Interviewer: The site on RimM from an Ignavibacteria bacterium mixes exposed hydrophobic side chains with charges and open backbone. How does a 68-residue minibinder satisfy all three?

The target sequence is MILIGKIVGPHGIKGTIKVKPFTDFLERFEKGNIVKIEIDNTLFEFLIEESFLHKNLICLKLKDIDNIDDALKLKDKNIVIAEDELKELDKDEYYIHDLIGLEVIGENEILIGKIIDVISLASNDVYEIELKDGQKVFYPAVKDYIDEINIEKKFIRIKNYEGFFDKDDAI

The starting binder is SMTRKEKKQQKIDYLRKMVEEYEKAGGDKKYIKFLKYSLKELLKMKDEDINMGFEKYKLGETLPFDRQ

The predicted pose of the binder on its target:
């Protein structure tokens, strides 16, 4: 199951809930969609009847959640999806969870390390790579420095990295 | 488990260390520029905006400070 939001509390008195989203696919929270909420290790499905943005939160009116007491019972619960509910991606789009654990290979298929995190900054994205010796390095997540990303075969080939790892050799 | 605030602070601390070490060693200038720019952007990021690994992102073409 993949976490896509967390219910932070009620909005108003008629059962609307506030959700902190953990997905860029905000269309998952649109009116008419069904969301799954994990309650005591059980998944319950809810139809979204209304949806609107409020500051950095999404407000949802769910079918059959009609008062503040019902909304309070959902506070702090996770909204999740199964992996087979992931939408297909456009060209050059990736799910971050698919990138974590990829083997990082260089020129001539030399193993460099593995991706352990992806940091989506406002103006540049960053891979955190764990090298064979356990050291961590940061790498520019842009096409100028990436030859190929292969999710199916679980590797990323990098390019143009001359000098990026020289300090690791010197220290 | 690590909170978003703790995760962000850990990344900041390690990135500062890398900047310092690469500058001291006379490392690659373009890489140092990338590290410094990344540190600046991370310091401006709100704690709640640090990703949890299930977001998507679109792979950009070049670094923001490269003119092309």
């Amino acid at each position: 199951m993949i976490l896509i939001g967390k219910i932070v509390g009620p909005h108003g008195i008629k059962g609307t809930i506030k959700v902190k989203p953990f997905t860029d696919f905000l269309e998952r929270f649109e009116k008419g969609n069904i969301v799954k909420i994990e309650i005591d290790n059980t998944l319950f499905e809810f139809l979204i009847e209304e949806s609107f943005l409020h500051k950095n939160l999404i407000c949802l009116k769910l079918k059959d959640i009609d008062n503040i007491d019902d909304a309070l019972k959902l506070k702090d619960k996770n909204i999740v999806i199964a992996e087979d509910e992931l939408k297909e991606l456009d060209k050059d789009e990736y799910y971050i969870h698919d990138l974590i654990g990829l083997e990082v290979i260089g020129e001539n298929e030399i193993l460099i390390g593995k991706i352990i995190d992806v940091i989506s900054l406002a103006s540049n994205d960053v891979y955190e790579i764990e090298l064979k010796d356990g050291q961590k390095v940061f790498y520019p997540a842009v096409k100028d420095y990436i030859d190929e990303i292969n999710i199916e075969k679980k590797f990323i080939r990098i390019k143009n990295y001359e000098g990026f790892f020289d300090k690791d050799d010197a220290i | 488990s690590m909170t978003r605030k703790e995760k962000k602070q850990q990344k900041i601390d390690y990135l500062r260390k890398m900047v310092e070490e690469y500058e001291k060693a006379g490392g690659d200038k373009k890489y140092i520029k990338f590290l410094k720019y990344s540190l600046k952007e991370l310091l401006k990021m709100k704690d709640e905006d640090i990703n949890m690994g299930f977001e998507k992102y679109k792979l950009g073409e070049t670094l923001p400070f490269d003119r092309q």

Designer: It uses two helices and a long loop. Structures and outcomes here are all computed, with each effect resting on a predicted interface rather than a measurement. Each candidate is compared with the template, the best design so far.

Interviewer: Rate M45Q with T62K as positive, negative or null for affinity.

Designer: Null, by prediction. In the loop, Q45 trades contact with target L121 for a hydrogen bond to the S120 backbone, while K62 turns a hydrogen bond with target D144 into a salt bridge. The template stays.

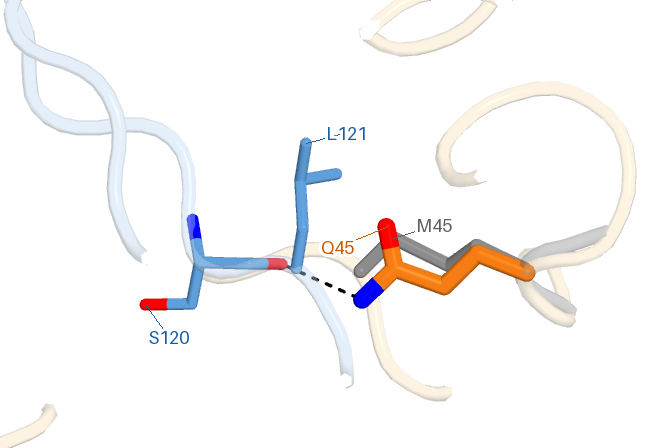
M45Q near target S120 and L121, old binder overlaid on the new pose, with the old side chain gray, the new orange and target residues blue. In every panel, a dashed line is a polar contact in that particular model; the text follows the consensus of the predictions, so the two can differ.

Interviewer: Do L15F and E41L leave the target bound more firmly?

Designer: Yes, more firmly in the model. On helix 1, F15 keeps target F138 and also reaches V126, plausibly covering more hydrophobic surface. On helix 2, L41 keeps target L121 but cannot hydrogen-bond to S123. The pair becomes the template.

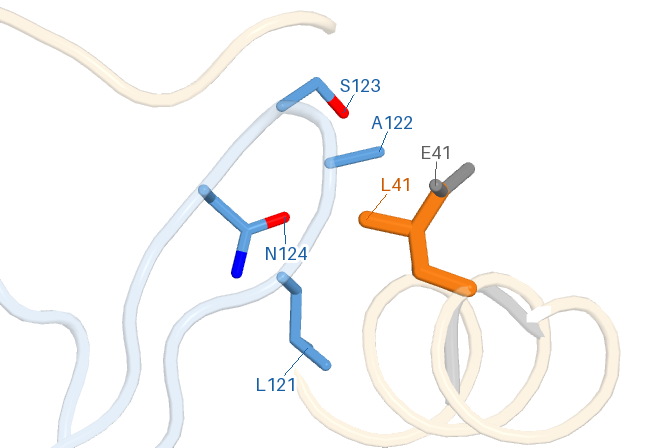
E41L near target L121 and S123, old binder overlaid on the new pose.

Interviewer: Do F34Q and Y37W compromise recognition?

Designer: Yes, predicted recognition suffers badly. On helix 2, F34 lies against target V126, F138, Y139 and P140, and Y37 hydrogen-bonds to S123. The candidate has no reliable placement, so I cannot say which substitution is responsible.

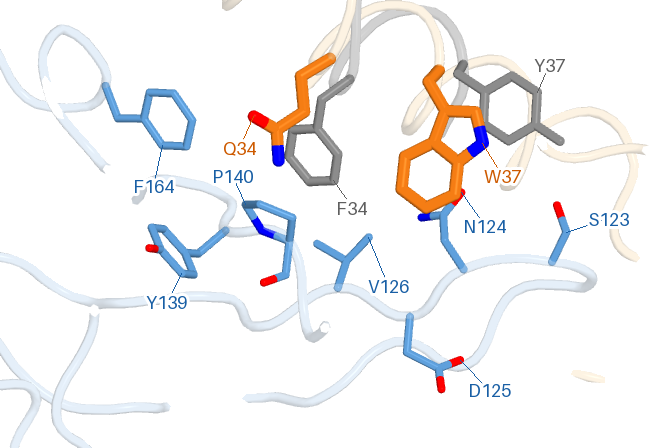
F34Q and Y37W overlaid on the earlier pose, near target S123, V126 and P140.

Interviewer: Should L35Q with L63V be avoided?

Designer: Yes, predicted binding drops. Q35 on helix 2 stays against target F138 and adds a bond to its backbone. In the loop, however, V63 loses leucine's contacts with target N124, P140, V142 and Y145, perhaps because valine is too short.

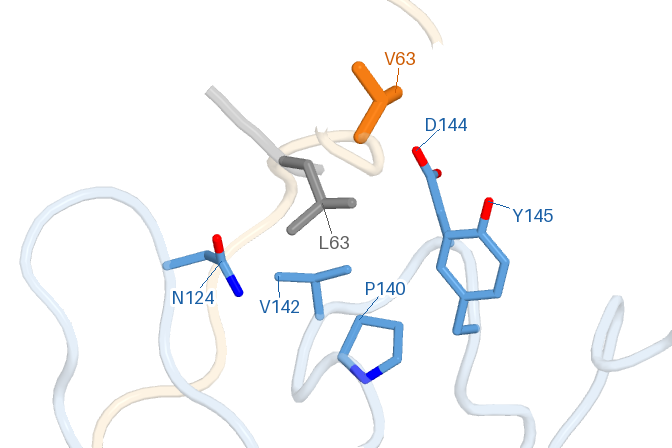
L63V near target P140, V142 and Y145.

Interviewer: What would you expect from Y22E and F34Y?

Designer: Expect weaker binding. E22 on helix 1 loses tyrosine's hydrogen bond to the target F164 backbone. Y34 gains one to the target Y139 backbone but leaves F138, so the new bond apparently cannot offset the losses.

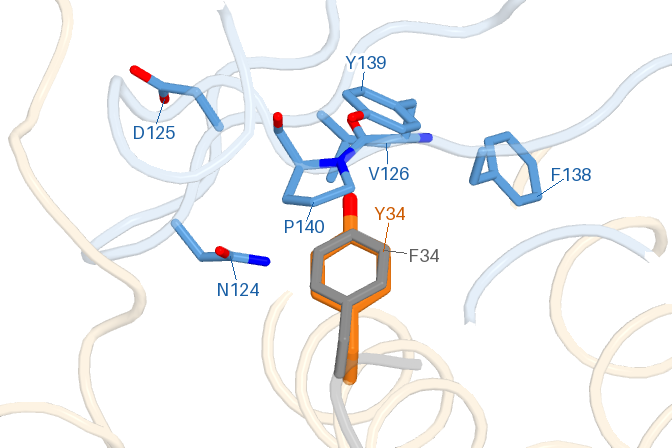
F34Y near target V126, F138 and Y139.

Interviewer: Say we introduce Y14L and L41E. Gain, loss or no real change?

Designer: A predicted gain. L14 on helix 1 touches target K136 as well as F138; a compact hydrophobe may fit better between them. Position 41 returns to glutamate, still against target L121, so leucine there seems dispensable. This is the new template.

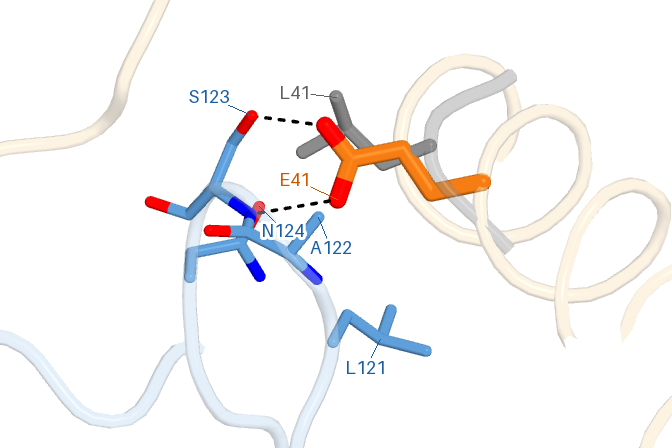
L41E near target L121 and S123.

Interviewer: How do Y22I and E41D rate for affinity?

Designer: Null, most likely, by prediction. I22 loses the backbone bond to target F164 and the contact with K167, while the shorter D41 hydrogen-bonds to target S123. These may cancel, and the template stays.

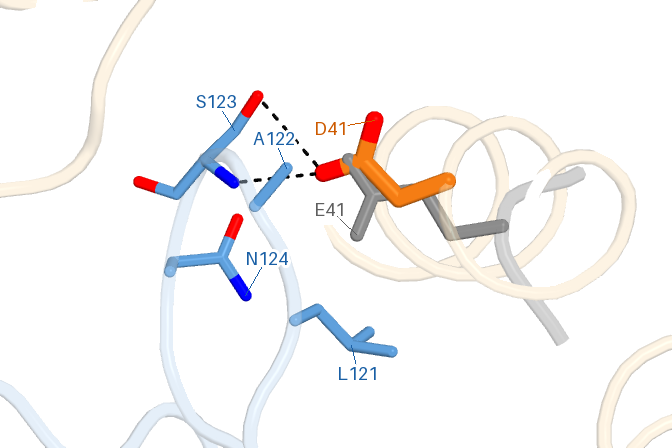
E41D near target L121, A122 and S123.

Interviewer: Is the target held more firmly with M18F and K56R?

Designer: No, far less firmly in the model. F18 on helix 1 touches target V137 and F138, as methionine does, and loop residue R56 gains a salt bridge to target E93. Those contacts don't explain the drop, though binder L14, E21 and Y22 all lose interactions, which might reflect crowding by the ring.

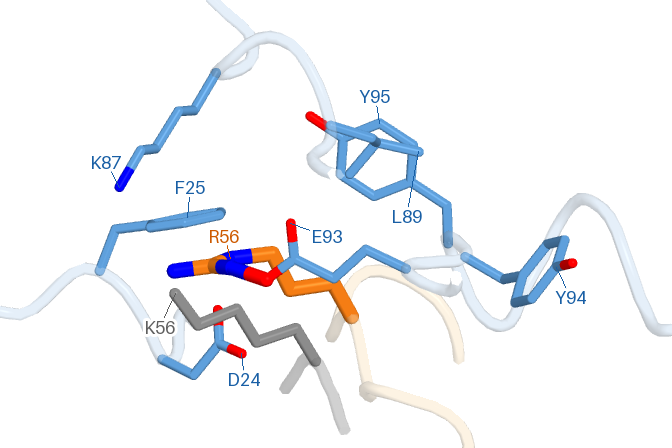
K56R near target F25, E93 and Y95.

Interviewer: Is recognition compromised by D28L and K30F?

Designer: Yes, severely, in the prediction. D28, between the helices, touches target G163, while K30 on helix 2 only grazes target Y145. With both made hydrophobic, no trustworthy complex emerges, and such sparse contacts don't say why.

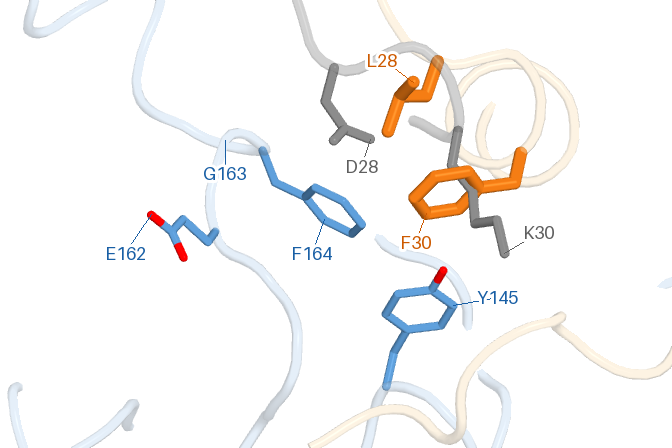
D28L and K30F overlaid on the earlier pose, near target Y145 and G163.

Interviewer: Should we avoid M18L with L59W?

Designer: No, the pair boosts predicted binding. L18 keeps target V137 and F138. In the loop, W59 gives up a backbone bond to target D92 but reaches I149 while retaining Y94, V142 and I146. The larger ring may fill that hydrophobic hollow better, though the credit cannot be separated. Both enter the template.

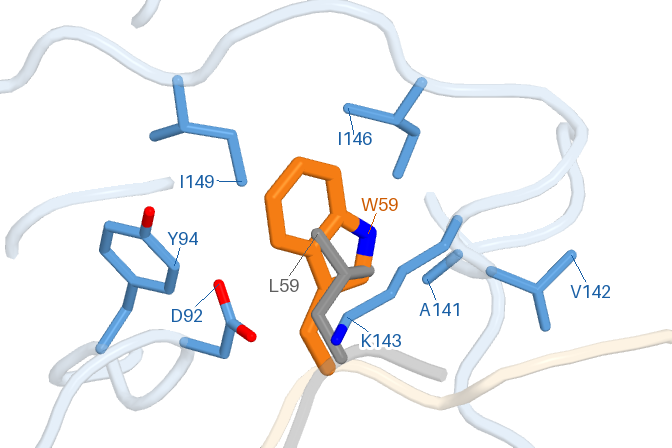
L59W near target Y94, I146 and I149.

Interviewer: What do you expect of F34A and G60V?

Designer: Expect roughly unchanged binding. A34 loses all the ring's contacts, while loop residue V60 adds target N124 and V142 and keeps its backbone bond to K143. Either valine compensates or F34 matters less than its contacts suggest. Neither is carried forward.

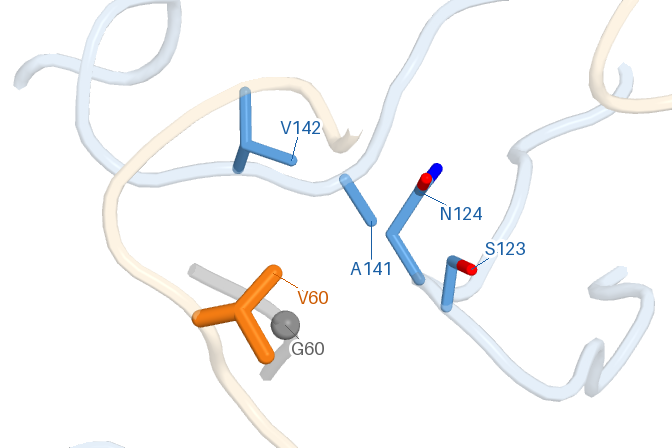
G60V near target N124 and V142.

Interviewer: Say we try L14F and D28Y. Gain, loss or no real change?

Designer: A predicted loss. F14 adds contact with target E128. Y28 leaves target G163 and F164 for K167, and binder E21 and Y22 lose contacts in that region, suggesting that the bulk displaces its neighbours.

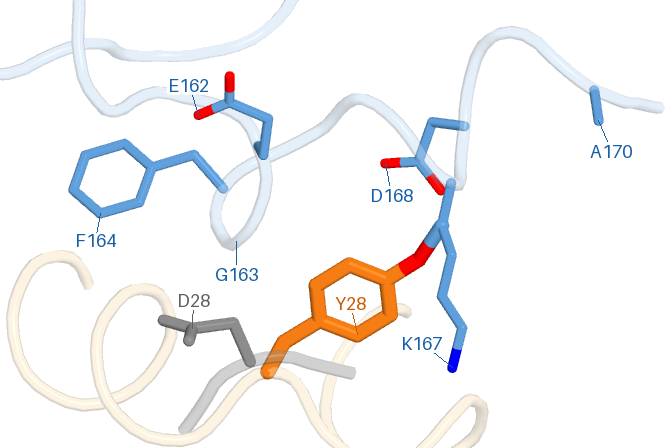
D28Y near target G163, F164 and K167.

Interviewer: Are M52Q and T62N positive, negative or null?

Designer: Null, as modelled. Q52 loses methionine's contact with target F22, and N62 only brushes target V142 and D144. Both loop positions seem tolerant, and the template stays.

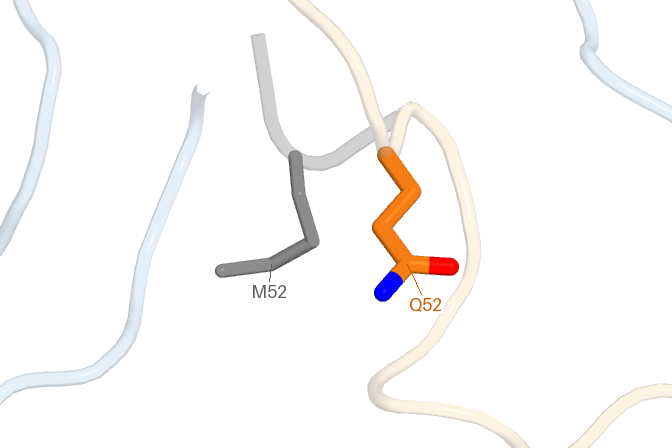
M52Q, old binder overlaid on the new pose, with no target residue close enough to draw.

Interviewer: Do L14E and E21D tighten the hold?

Designer: No, they are predicted to loosen it. E14 puts a negative charge near target E128, where repulsion is plausible. D21 on helix 1 keeps the salt bridge to target K167 but no longer rests against its side chain.

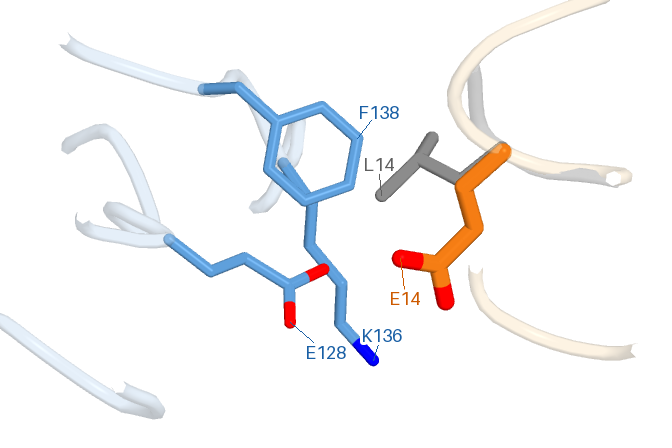
L14E near target E128, K136 and F138.

Interviewer: Do F15G and E21L compromise recognition?

Designer: Yes, predicted recognition falls sharply. G15 has no side chain to cover target F138, and glycine tends to destabilize helices. L21 cannot pair with target K167. The binder shifts, and its K11 loses salt bridges to target D117 and E128.

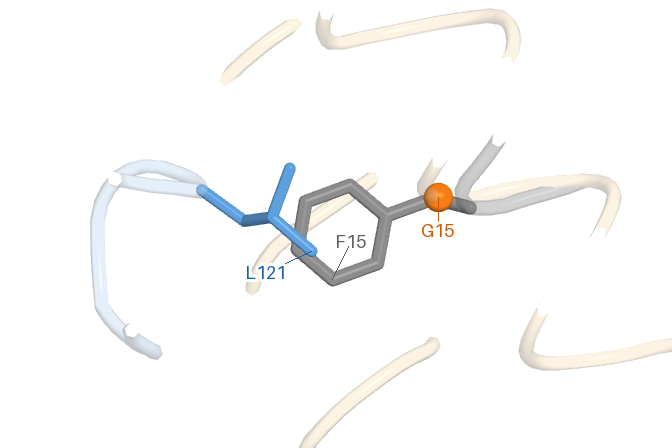
F15G near target L121, old binder overlaid on the new pose.

Interviewer: Should F15L with E55W be avoided?

Designer: Yes, modelled binding drops. L15 still touches target F138. In the loop, W55 finds target I96 but forfeits glutamate's salt bridge to R28 and hydrogen bond to T23, probably a poor trade.

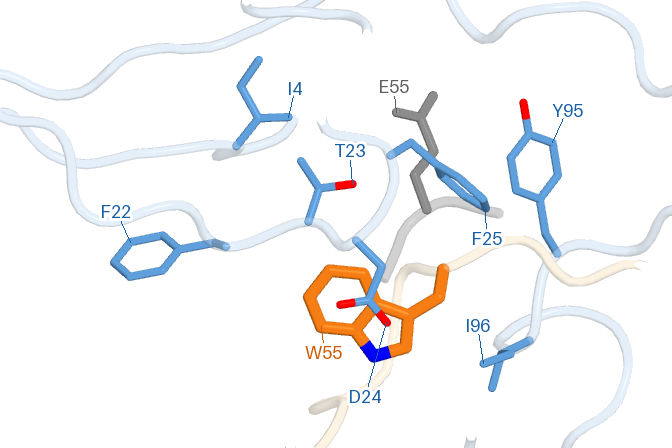
E55W near target F22, T23 and I96.

Interviewer: Which design comes out best?

Designer: The one carrying Y14L, L15F, M18L and L59W, predicted to bind far better than the start, with a confidently modelled interface.

Its sequence is SMTRKEKKQQKIDLFRKLVEEYEKAGGDKKYIKFLKYSLKELLKMKDEDINMGFEKYKWGETLPFDRQ

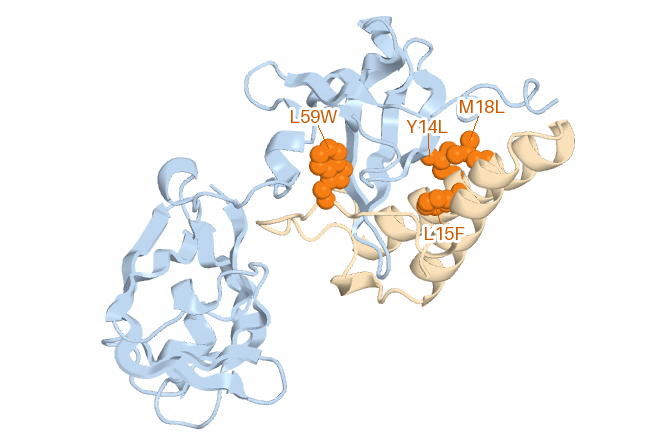
The final complex, target pale blue and binder pale orange, with side chains that differ from the start as orange spheres.

Interviewer: What does this target want from a binder?

Designer: The predictions favor hydrophobes of matched size around target F138: leucines at binder 14 and 18, and phenylalanine at 15. In the loop they favor tryptophan at 59, reaching target I149, and leucine at 63, against P140. Binder Y31 and Y57 add hydrogen bonds, though neither is varied.

They also favor keeping binder K11 paired with target D117 and E128, E21 with K167, and E55 with R28. Binder positions 45, 52 and 62 look forgiving. Candidates fare worse with an acid at 14, glycine at 15, a ring at 18 or a bulky hydrophobe at 28. Since every substitution comes with a partner, each of these preferences remains an inference.